# Shaping a minibinder against UPF0102 protein DRJ61_00165

The target is DRJ61_00165, a UPF0102 protein from Acidobacteriota. Its binding site comprises an N-terminal helix and neighbouring strands and loops.

Target sequence: MKRRSFGRFGEWAALLWLLIRGYRLRHRNWRGPSGELDLVMSRRGEIVFVEVKARSSGDFGGALGAVNRSKQAALARTASAYLSRFTLWDRPCRFDVIAIERTGRGPGFRVTHQTNAFQPDLGRRM

Starting minibinder, 75 residues: MSRGEIERRLREQEERARPLQEEAERAIRRLFEAMPEGDAGDEELEELLEEARRLLAIYQEPAEAAERYRELLAQ

Computed backbone of the complex, before any changes:
Amino acid sequence: MKRRSFGRFGEWAALLWLLIRGYRLRHRNWRGPSGELDLVMSRRGEIVFVEVKARSSGDFGGALGAVNRSKQAALARTASAYLSRFTLWDRPCRFDVIAIERTGRGPGFRVTHQTNAFQPDLGRRM
Amino acid sequence: MSRGEIERRLREQEERARPLQEEAERAIRRLFEAMPEGDAGDEELEELLEEARRLLAIYQEPAEAAERYRELLAQ
């Protein structure tokens, strides 16, 4: 099992999954001072920061669990940098998670899109 | 353009988009199903990805046209 193949194609698959649901891509793997944003999308005027969680093995205990608070804080800092960089602070935004996991040990997959998965403090929001 | 004409064109694009969306979704699912087994090589995975991307592009044409008509109706 090639871990490299799953990671690369997993993010592409999540992107395609969002595109057929009416999301538009702004950036992939955008690197800010505090970390990286997997996907930055937009839909109906909203900026959507998407974290992609994917595993190729059956080790998915907690894989669909909440993004931990340390990661949420890092994503919030990076998203804040993104909003400042592109002058988007007047736009509503949210944080989503897409989880891609095997169902059991067979070939089946489940894609779970959790909208508004967490609401971190961005510091400048009103 | 009249509101009735916009509504007619919206429906036409929605009907075009529906089967294309389904086809693109199937291609994306094939990509997911191939990734974890280790049997598909990187070349086969690239081909599945490219097919899914191609089908998505075909779907996006009527989907984006429909969105433009929805925006006009909302004005």

All structures and binding effects here are computed predictions, with no experimental measurements behind them. Each round alters the working design, the best variant so far, and is judged against it.

## The middle of the target helix

Round 1. Binder Arg53, on the second helix, lies against target Trp12 and Leu16. What does asparagine in its place do?

Result: Predicted affinity is lower, and the swap is dropped. The variant cannot be placed reliably, but asparagine may be too short to cover these hydrophobic residues.

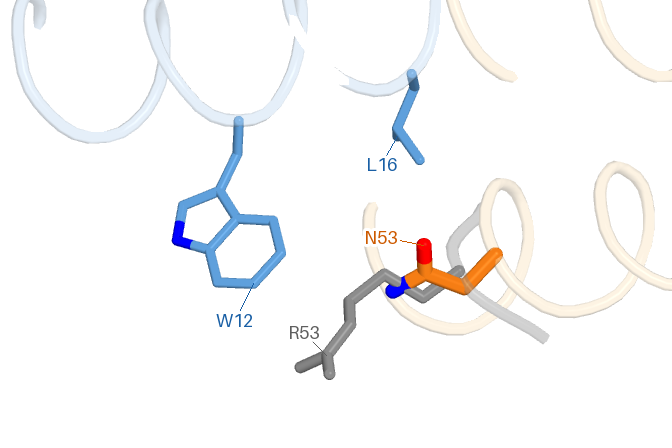
Asparagine (orange) in place of Arg53 (gray), with target Trp12 and Leu16 (blue). Here and below, any dashes link polar atoms that lie close in one sampled model; the discussion ignores those that don't recur across predictions.

Round 2. On the binder's first helix, Phe32 touches target Ala13, Ile100, Phe109 and Val111. How does tyrosine fare in its place?

Result: It underperforms badly in silico and is set aside. Its binding geometry is uncertain; burying a hydroxyl among nonpolar side chains is probably costly.

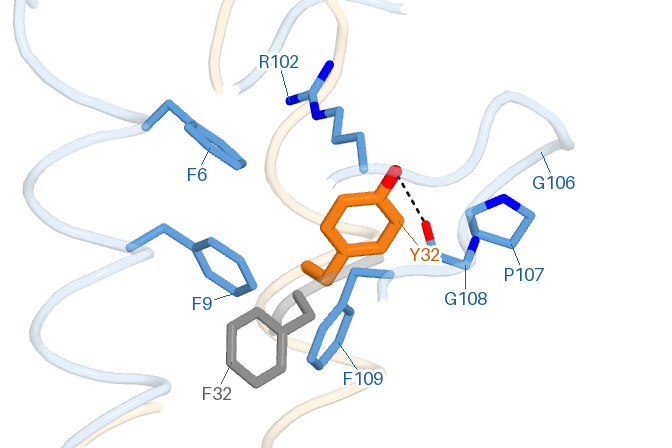
Tyrosine in place of Phe32, with target residues including Phe6, Phe9 and Phe109.

Round 3. What about isoleucine in place of binder Phe32, at that same patch?

Result: Predicted affinity is much higher, and this becomes the working design. Ile32 keeps target Ala13 and Phe109 and trades Ile100 and Val111 for Trp17, while binder Arg29 nears the like-charged target Arg21. A compact, branched side chain seems to fit here better than either ring.

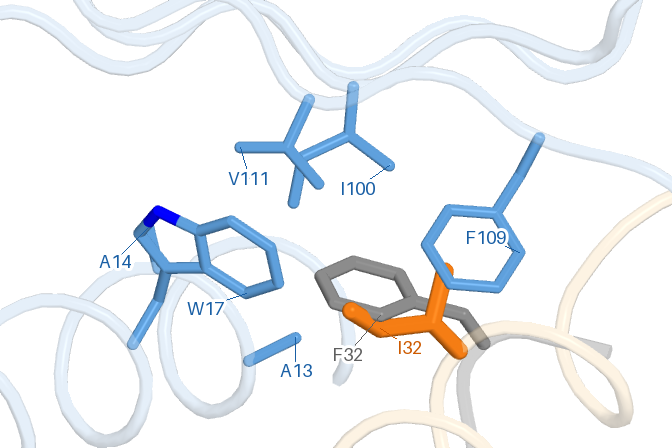
Isoleucine in place of Phe32, with target residues including Ala13, Trp17 and Phe109.

Round 4. Binder Arg29 rests on target Trp17 and Phe109, near Arg21; binder Ala34 has no lasting target contact. What follows from isoleucine in place of Arg29 and tyrosine in place of Ala34?

Result: The pair greatly underperforms in silico and is dropped. Neither new residue steadily engages the target. Losing arginine's packing may outweigh relief from charge repulsion, though either swap could be responsible.

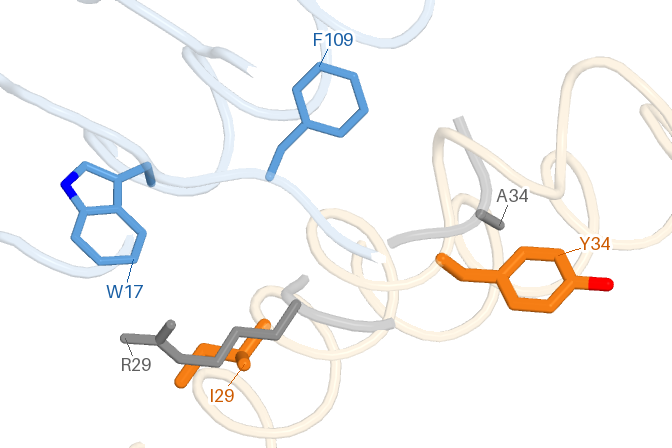
Isoleucine in place of Arg29 and tyrosine in place of Ala34, with target Trp17 and Phe109.

## Along the helix, from Phe9 to Ile20 of the target

Round 5. Binder Leu45 sits against target Phe9. How does tryptophan in its place compare?

Result: Predicted affinity is far lower, so leucine stays. No dependable arrangement emerges, perhaps because the bulky indole crowds the target helix.

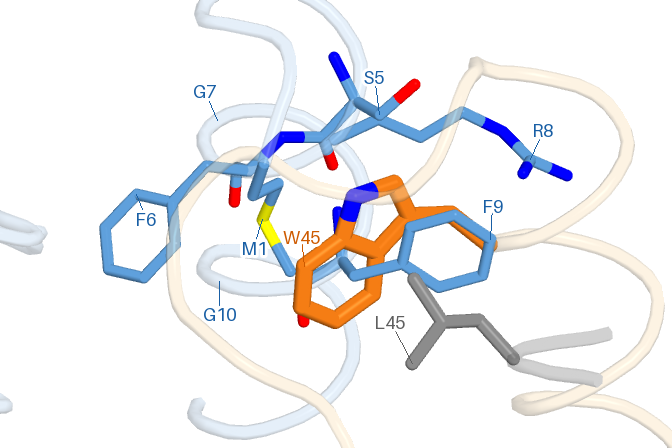
Tryptophan in place of Leu45, overlaid on the working design's pose, with target residues including Ser5, Phe6 and Phe9.

Round 6. Binder Ile28 contacts target Leu16 and Ile20, while binder Glu46 touches target Phe9 and forms a salt bridge with Arg8. What happens with tyrosine in place of Ile28 and aspartate in place of Glu46?

Result: This variant underperforms severely in silico and is discarded. Its placement is unresolved. Crowding by tyrosine, the shorter reach of aspartate, or both could be the cause.

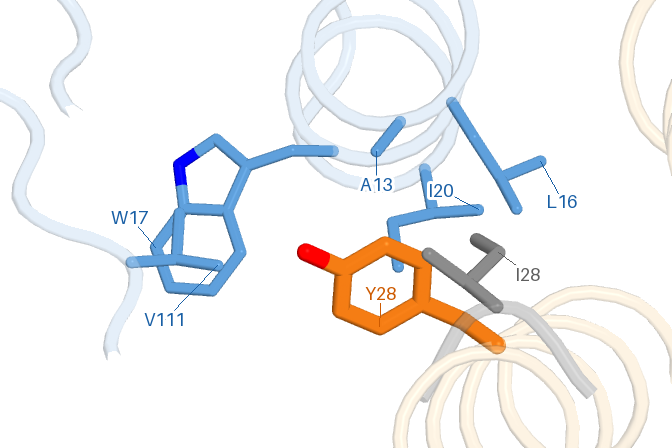
Tyrosine in place of Ile28, with target residues including Leu16, Trp17 and Ile20.

Round 7. Binder Asp42 grazes target Ser5 and Phe9, and binder Tyr59 meets target Ile20. What comes of glutamate in place of Asp42 and tryptophan in place of Tyr59?

Result: Together they outperform the working design in silico, and both carry forward. Glu42 settles against target Phe9, Trp59 covers target Leu19 and Ile20, and binder Leu56 gains target Leu16. Fuller packing at both ends of the binder's second helix may explain this, though neither swap alone can be credited.

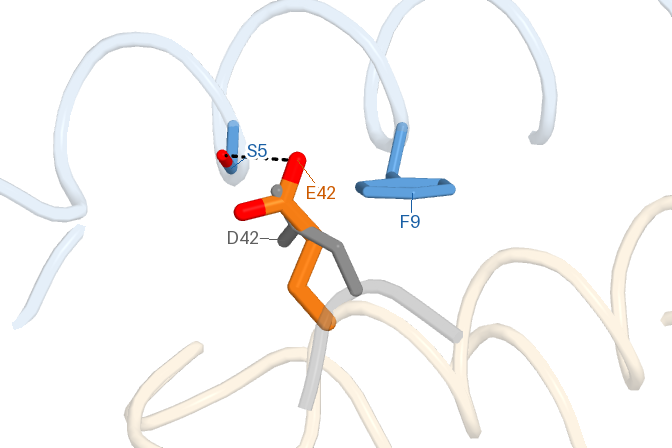
Glutamate in place of Asp42, with target Ser5 and Phe9.

## The target's strands and the adjoining helix face

Round 8. Binder Arg29 and Ile32 both contact target Trp17 and Phe109, with Ile32 also reaching target Ala13. What is the effect of glutamate in place of Arg29 and phenylalanine in place of Ile32?

Result: Predicted affinity is much lower, and neither is kept. Both positions lose Trp17. Binder Gln21 also loses its hydrogen bond to the target's Ile20 backbone, and binder Glu25 its salt bridge to target Arg21. Round 3 points to phenylalanine as a likely cause, but glutamate may contribute.

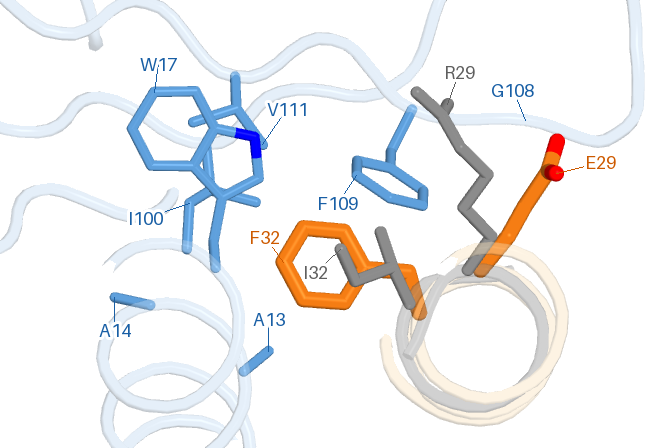
Glutamate in place of Arg29 and phenylalanine in place of Ile32, with target residues including Trp17, Ile100 and Phe109.

Round 9. Glu37, in the binder's loop, only brushes target Lys2. What does serine in its place do?

Result: Predicted affinity is about the same, and glutamate stays. Ser37 skims target Arg102, binder Pro36 gains a backbone hydrogen bond to that arginine, and binder Ile32 reaches target Val111. These additions bring no evident benefit.

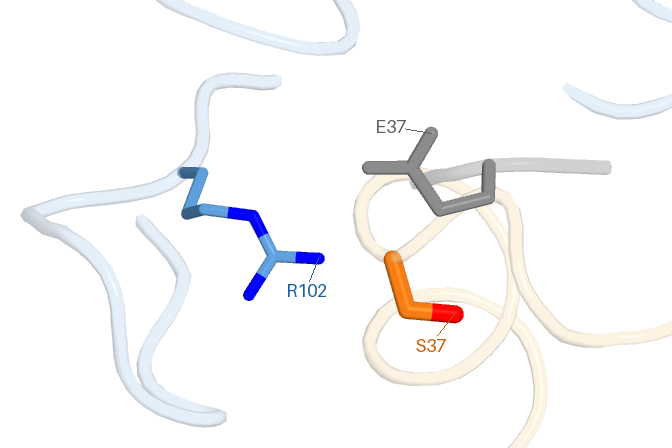
Serine in place of Glu37, with target Arg102 and the earlier binder overlaid on the new pose.

Round 10. Binder Arg53 still spans target Trp12 and Leu16. How does lysine fare in its place?

Result: The two perform about equally in silico, so arginine remains. Lysine loses Leu16 but retains Trp12, suggesting that either long, positive side chain supplies something asparagine lacks.

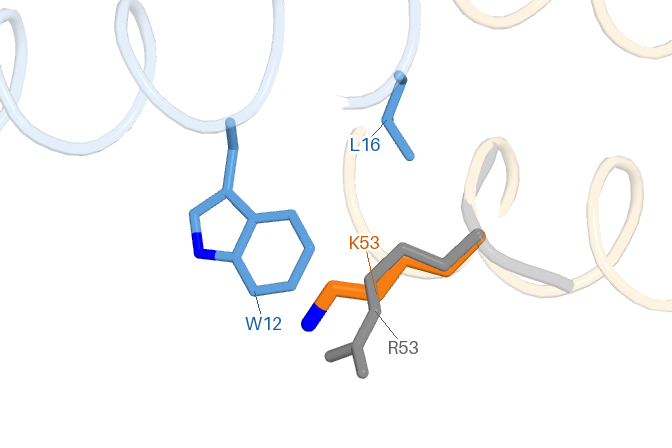
Lysine in place of Arg53, with target Trp12 and Leu16.

Round 11. Binder Leu49 nestles against target Phe9 and Trp12. What happens with methionine in its place?

Result: Methionine underperforms in silico and is dropped. It touches the same rings, so the contacts do not explain the difference; its greater flexibility might carry a cost.

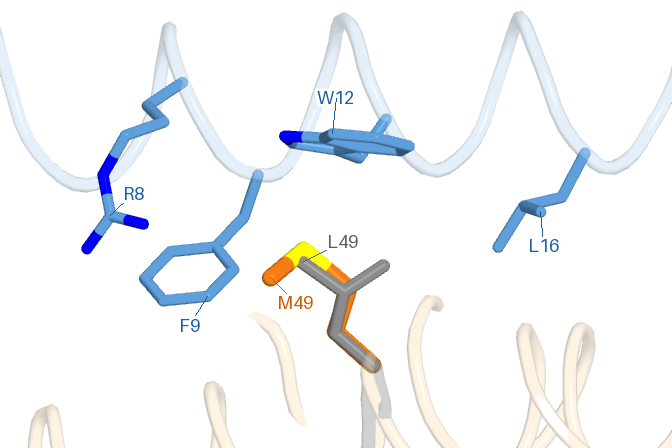
Methionine in place of Leu49, with target Arg8, Phe9, Trp12 and Leu16.

Round 12. Pro36, ending the binder's first helix, contacts target Arg102. How does phenylalanine in its place compare?

Result: Predicted affinity is higher, and the swap joins the working design. Phe36 meets target Phe6, Ser56, Ile100, Glu101, Arg102, Pro107 and Phe109. The ring probably fills a recess between helix and strands that proline cannot reach into.

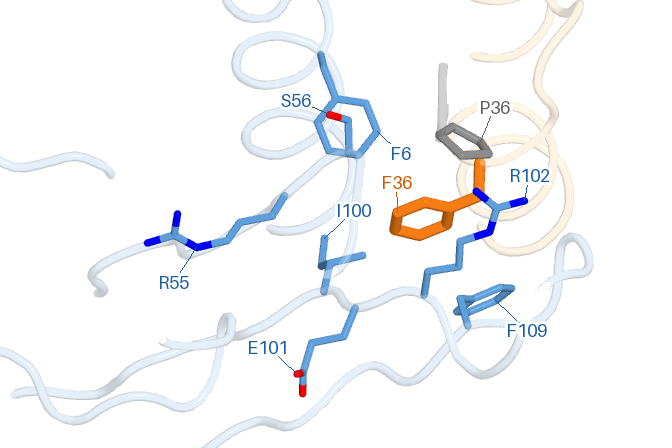
Phenylalanine in place of Pro36, with target residues including Phe6, Ile100, Arg102 and Phe109.

## The edges near target Ile20 and Pro107

Round 13. Binder Glu33 touches target Pro107 and Phe109; binder Leu56 touches target Leu16, Leu19 and Ile20. What follows from alanine in place of each?

Result: Predicted affinity hardly changes, and the pair is not adopted. Ala33 retains Phe109, while Ala56 only grazes Leu16 and Ile20. New contacts elsewhere, including a salt bridge from binder Glu42 to target Arg8, may compensate.

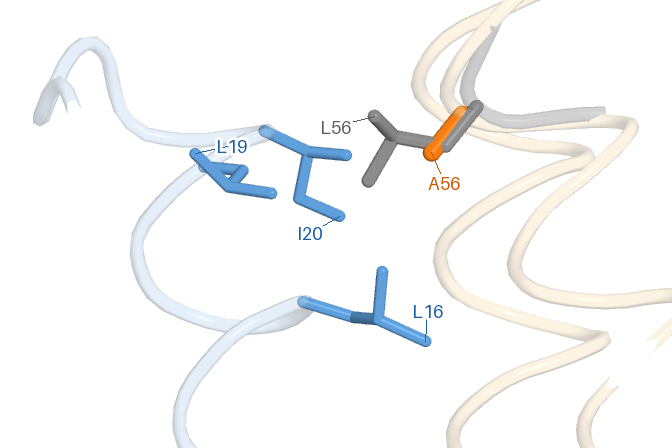
Alanine in place of Leu56, with target Leu16, Leu19 and Ile20.

Round 14. Binder Glu25 forms a salt bridge with target Arg21. What does phenylalanine in place of Glu25 do?

Result: It roughly matches the working design in silico and is not kept. The ring lies on target Trp17 and Ile20, while binder Arg29 leaves Trp17. Gains and losses plausibly cancel.

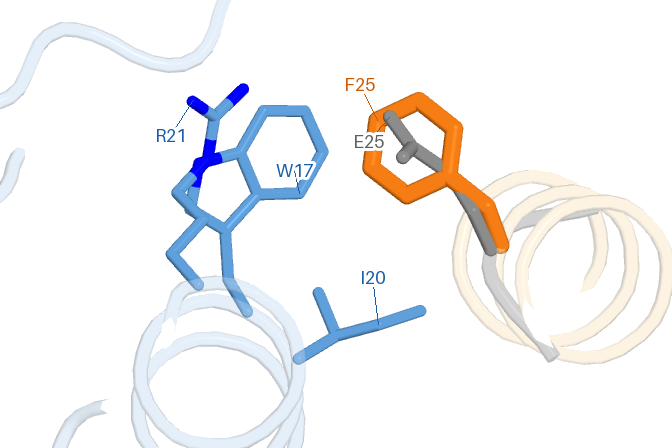
Phenylalanine in place of Glu25, with target Trp17, Ile20 and Arg21.

Round 15. What about glutamine in place of that same salt-bridging binder residue, Glu25?

Result: Predicted affinity is again similar, and glutamate remains. Gln25 touches target Ile20 without the salt bridge, which therefore appears dispensable.

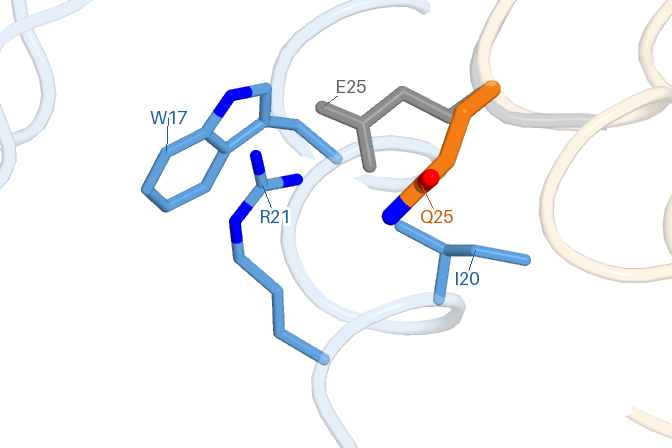
Glutamine in place of Glu25, with target Trp17, Ile20 and Arg21.

Round 16. Now next to Phe36, binder Glu37 lightly contacts target Pro107. How does serine in place of Glu37 fare in this setting?

Result: Performance in silico is about level, leaving the working design unchanged. Serine makes the same glancing contact, suggesting this side chain contributes little.

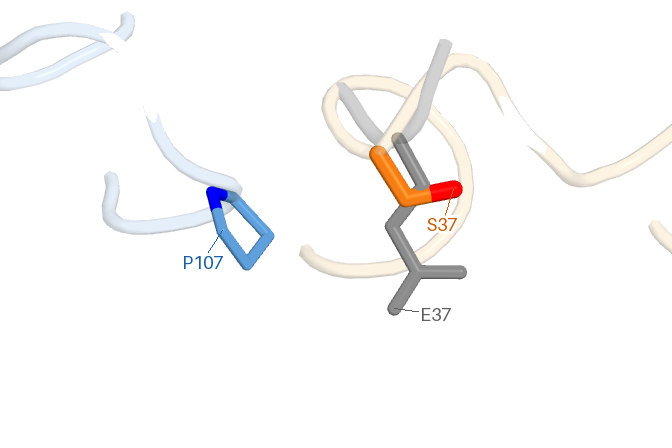
Serine in place of Glu37, with target Pro107.

Round 17. Binder Trp59 covers target Leu19 and Ile20. What is the effect of valine in its place?

Result: Predicted affinity is lower, so tryptophan stays. Val59 holds no consistent target contact, and binder Gln21 loses its packing against target Ile20. Valine is probably too short to reach a surface that tyrosine and tryptophan both touch.

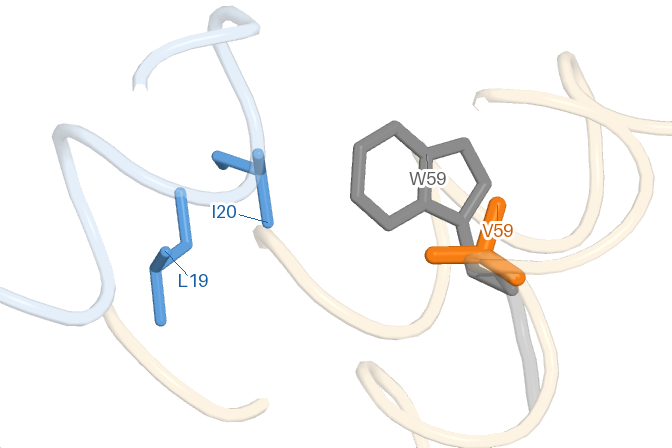
Valine in place of Trp59, with target Leu19 and Ile20.

## The whole interface

The best design of the series is that of round 12, with isoleucine in place of Phe32, phenylalanine in place of Pro36, glutamate in place of Asp42 and tryptophan in place of Tyr59. Its interface is confidently modelled, and its predicted affinity is far higher than the starting design's.

Final sequence: MSRGEIERRLREQEERARPLQEEAERAIRRLIEAMFEGDAGEEELEELLEEARRLLAIWQEPAEAAERYRELLAQ

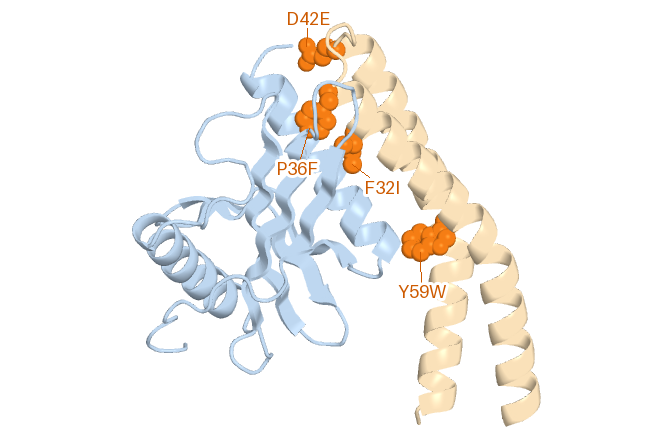
The final complex, with the target pale blue, the binder pale orange and the changed side chains as orange spheres.

The predictions favor hydrophobic side chains sized to each part of this target. On the binder's first helix, that means compact Ile32 against target Ala13, Trp17 and Phe109, and aromatic Phe36 between target Phe6 and the strands. On the second, they favor Leu45 and Leu49 around target Phe9, arginine or lysine at 53 over target Trp12, and a large ring at 59 by target Leu19 and Ile20. Binder Ile28, Arg29, Glu42 and Glu46 seem worth keeping, though that evidence comes only from paired swaps.

Binder positions 25 and 37 tolerate the alternatives tried, as do 33 and 56 together. The predictions disfavor phenylalanine or tyrosine at 32, tryptophan at 45, methionine at 49, and short side chains such as asparagine at 53 or valine at 59.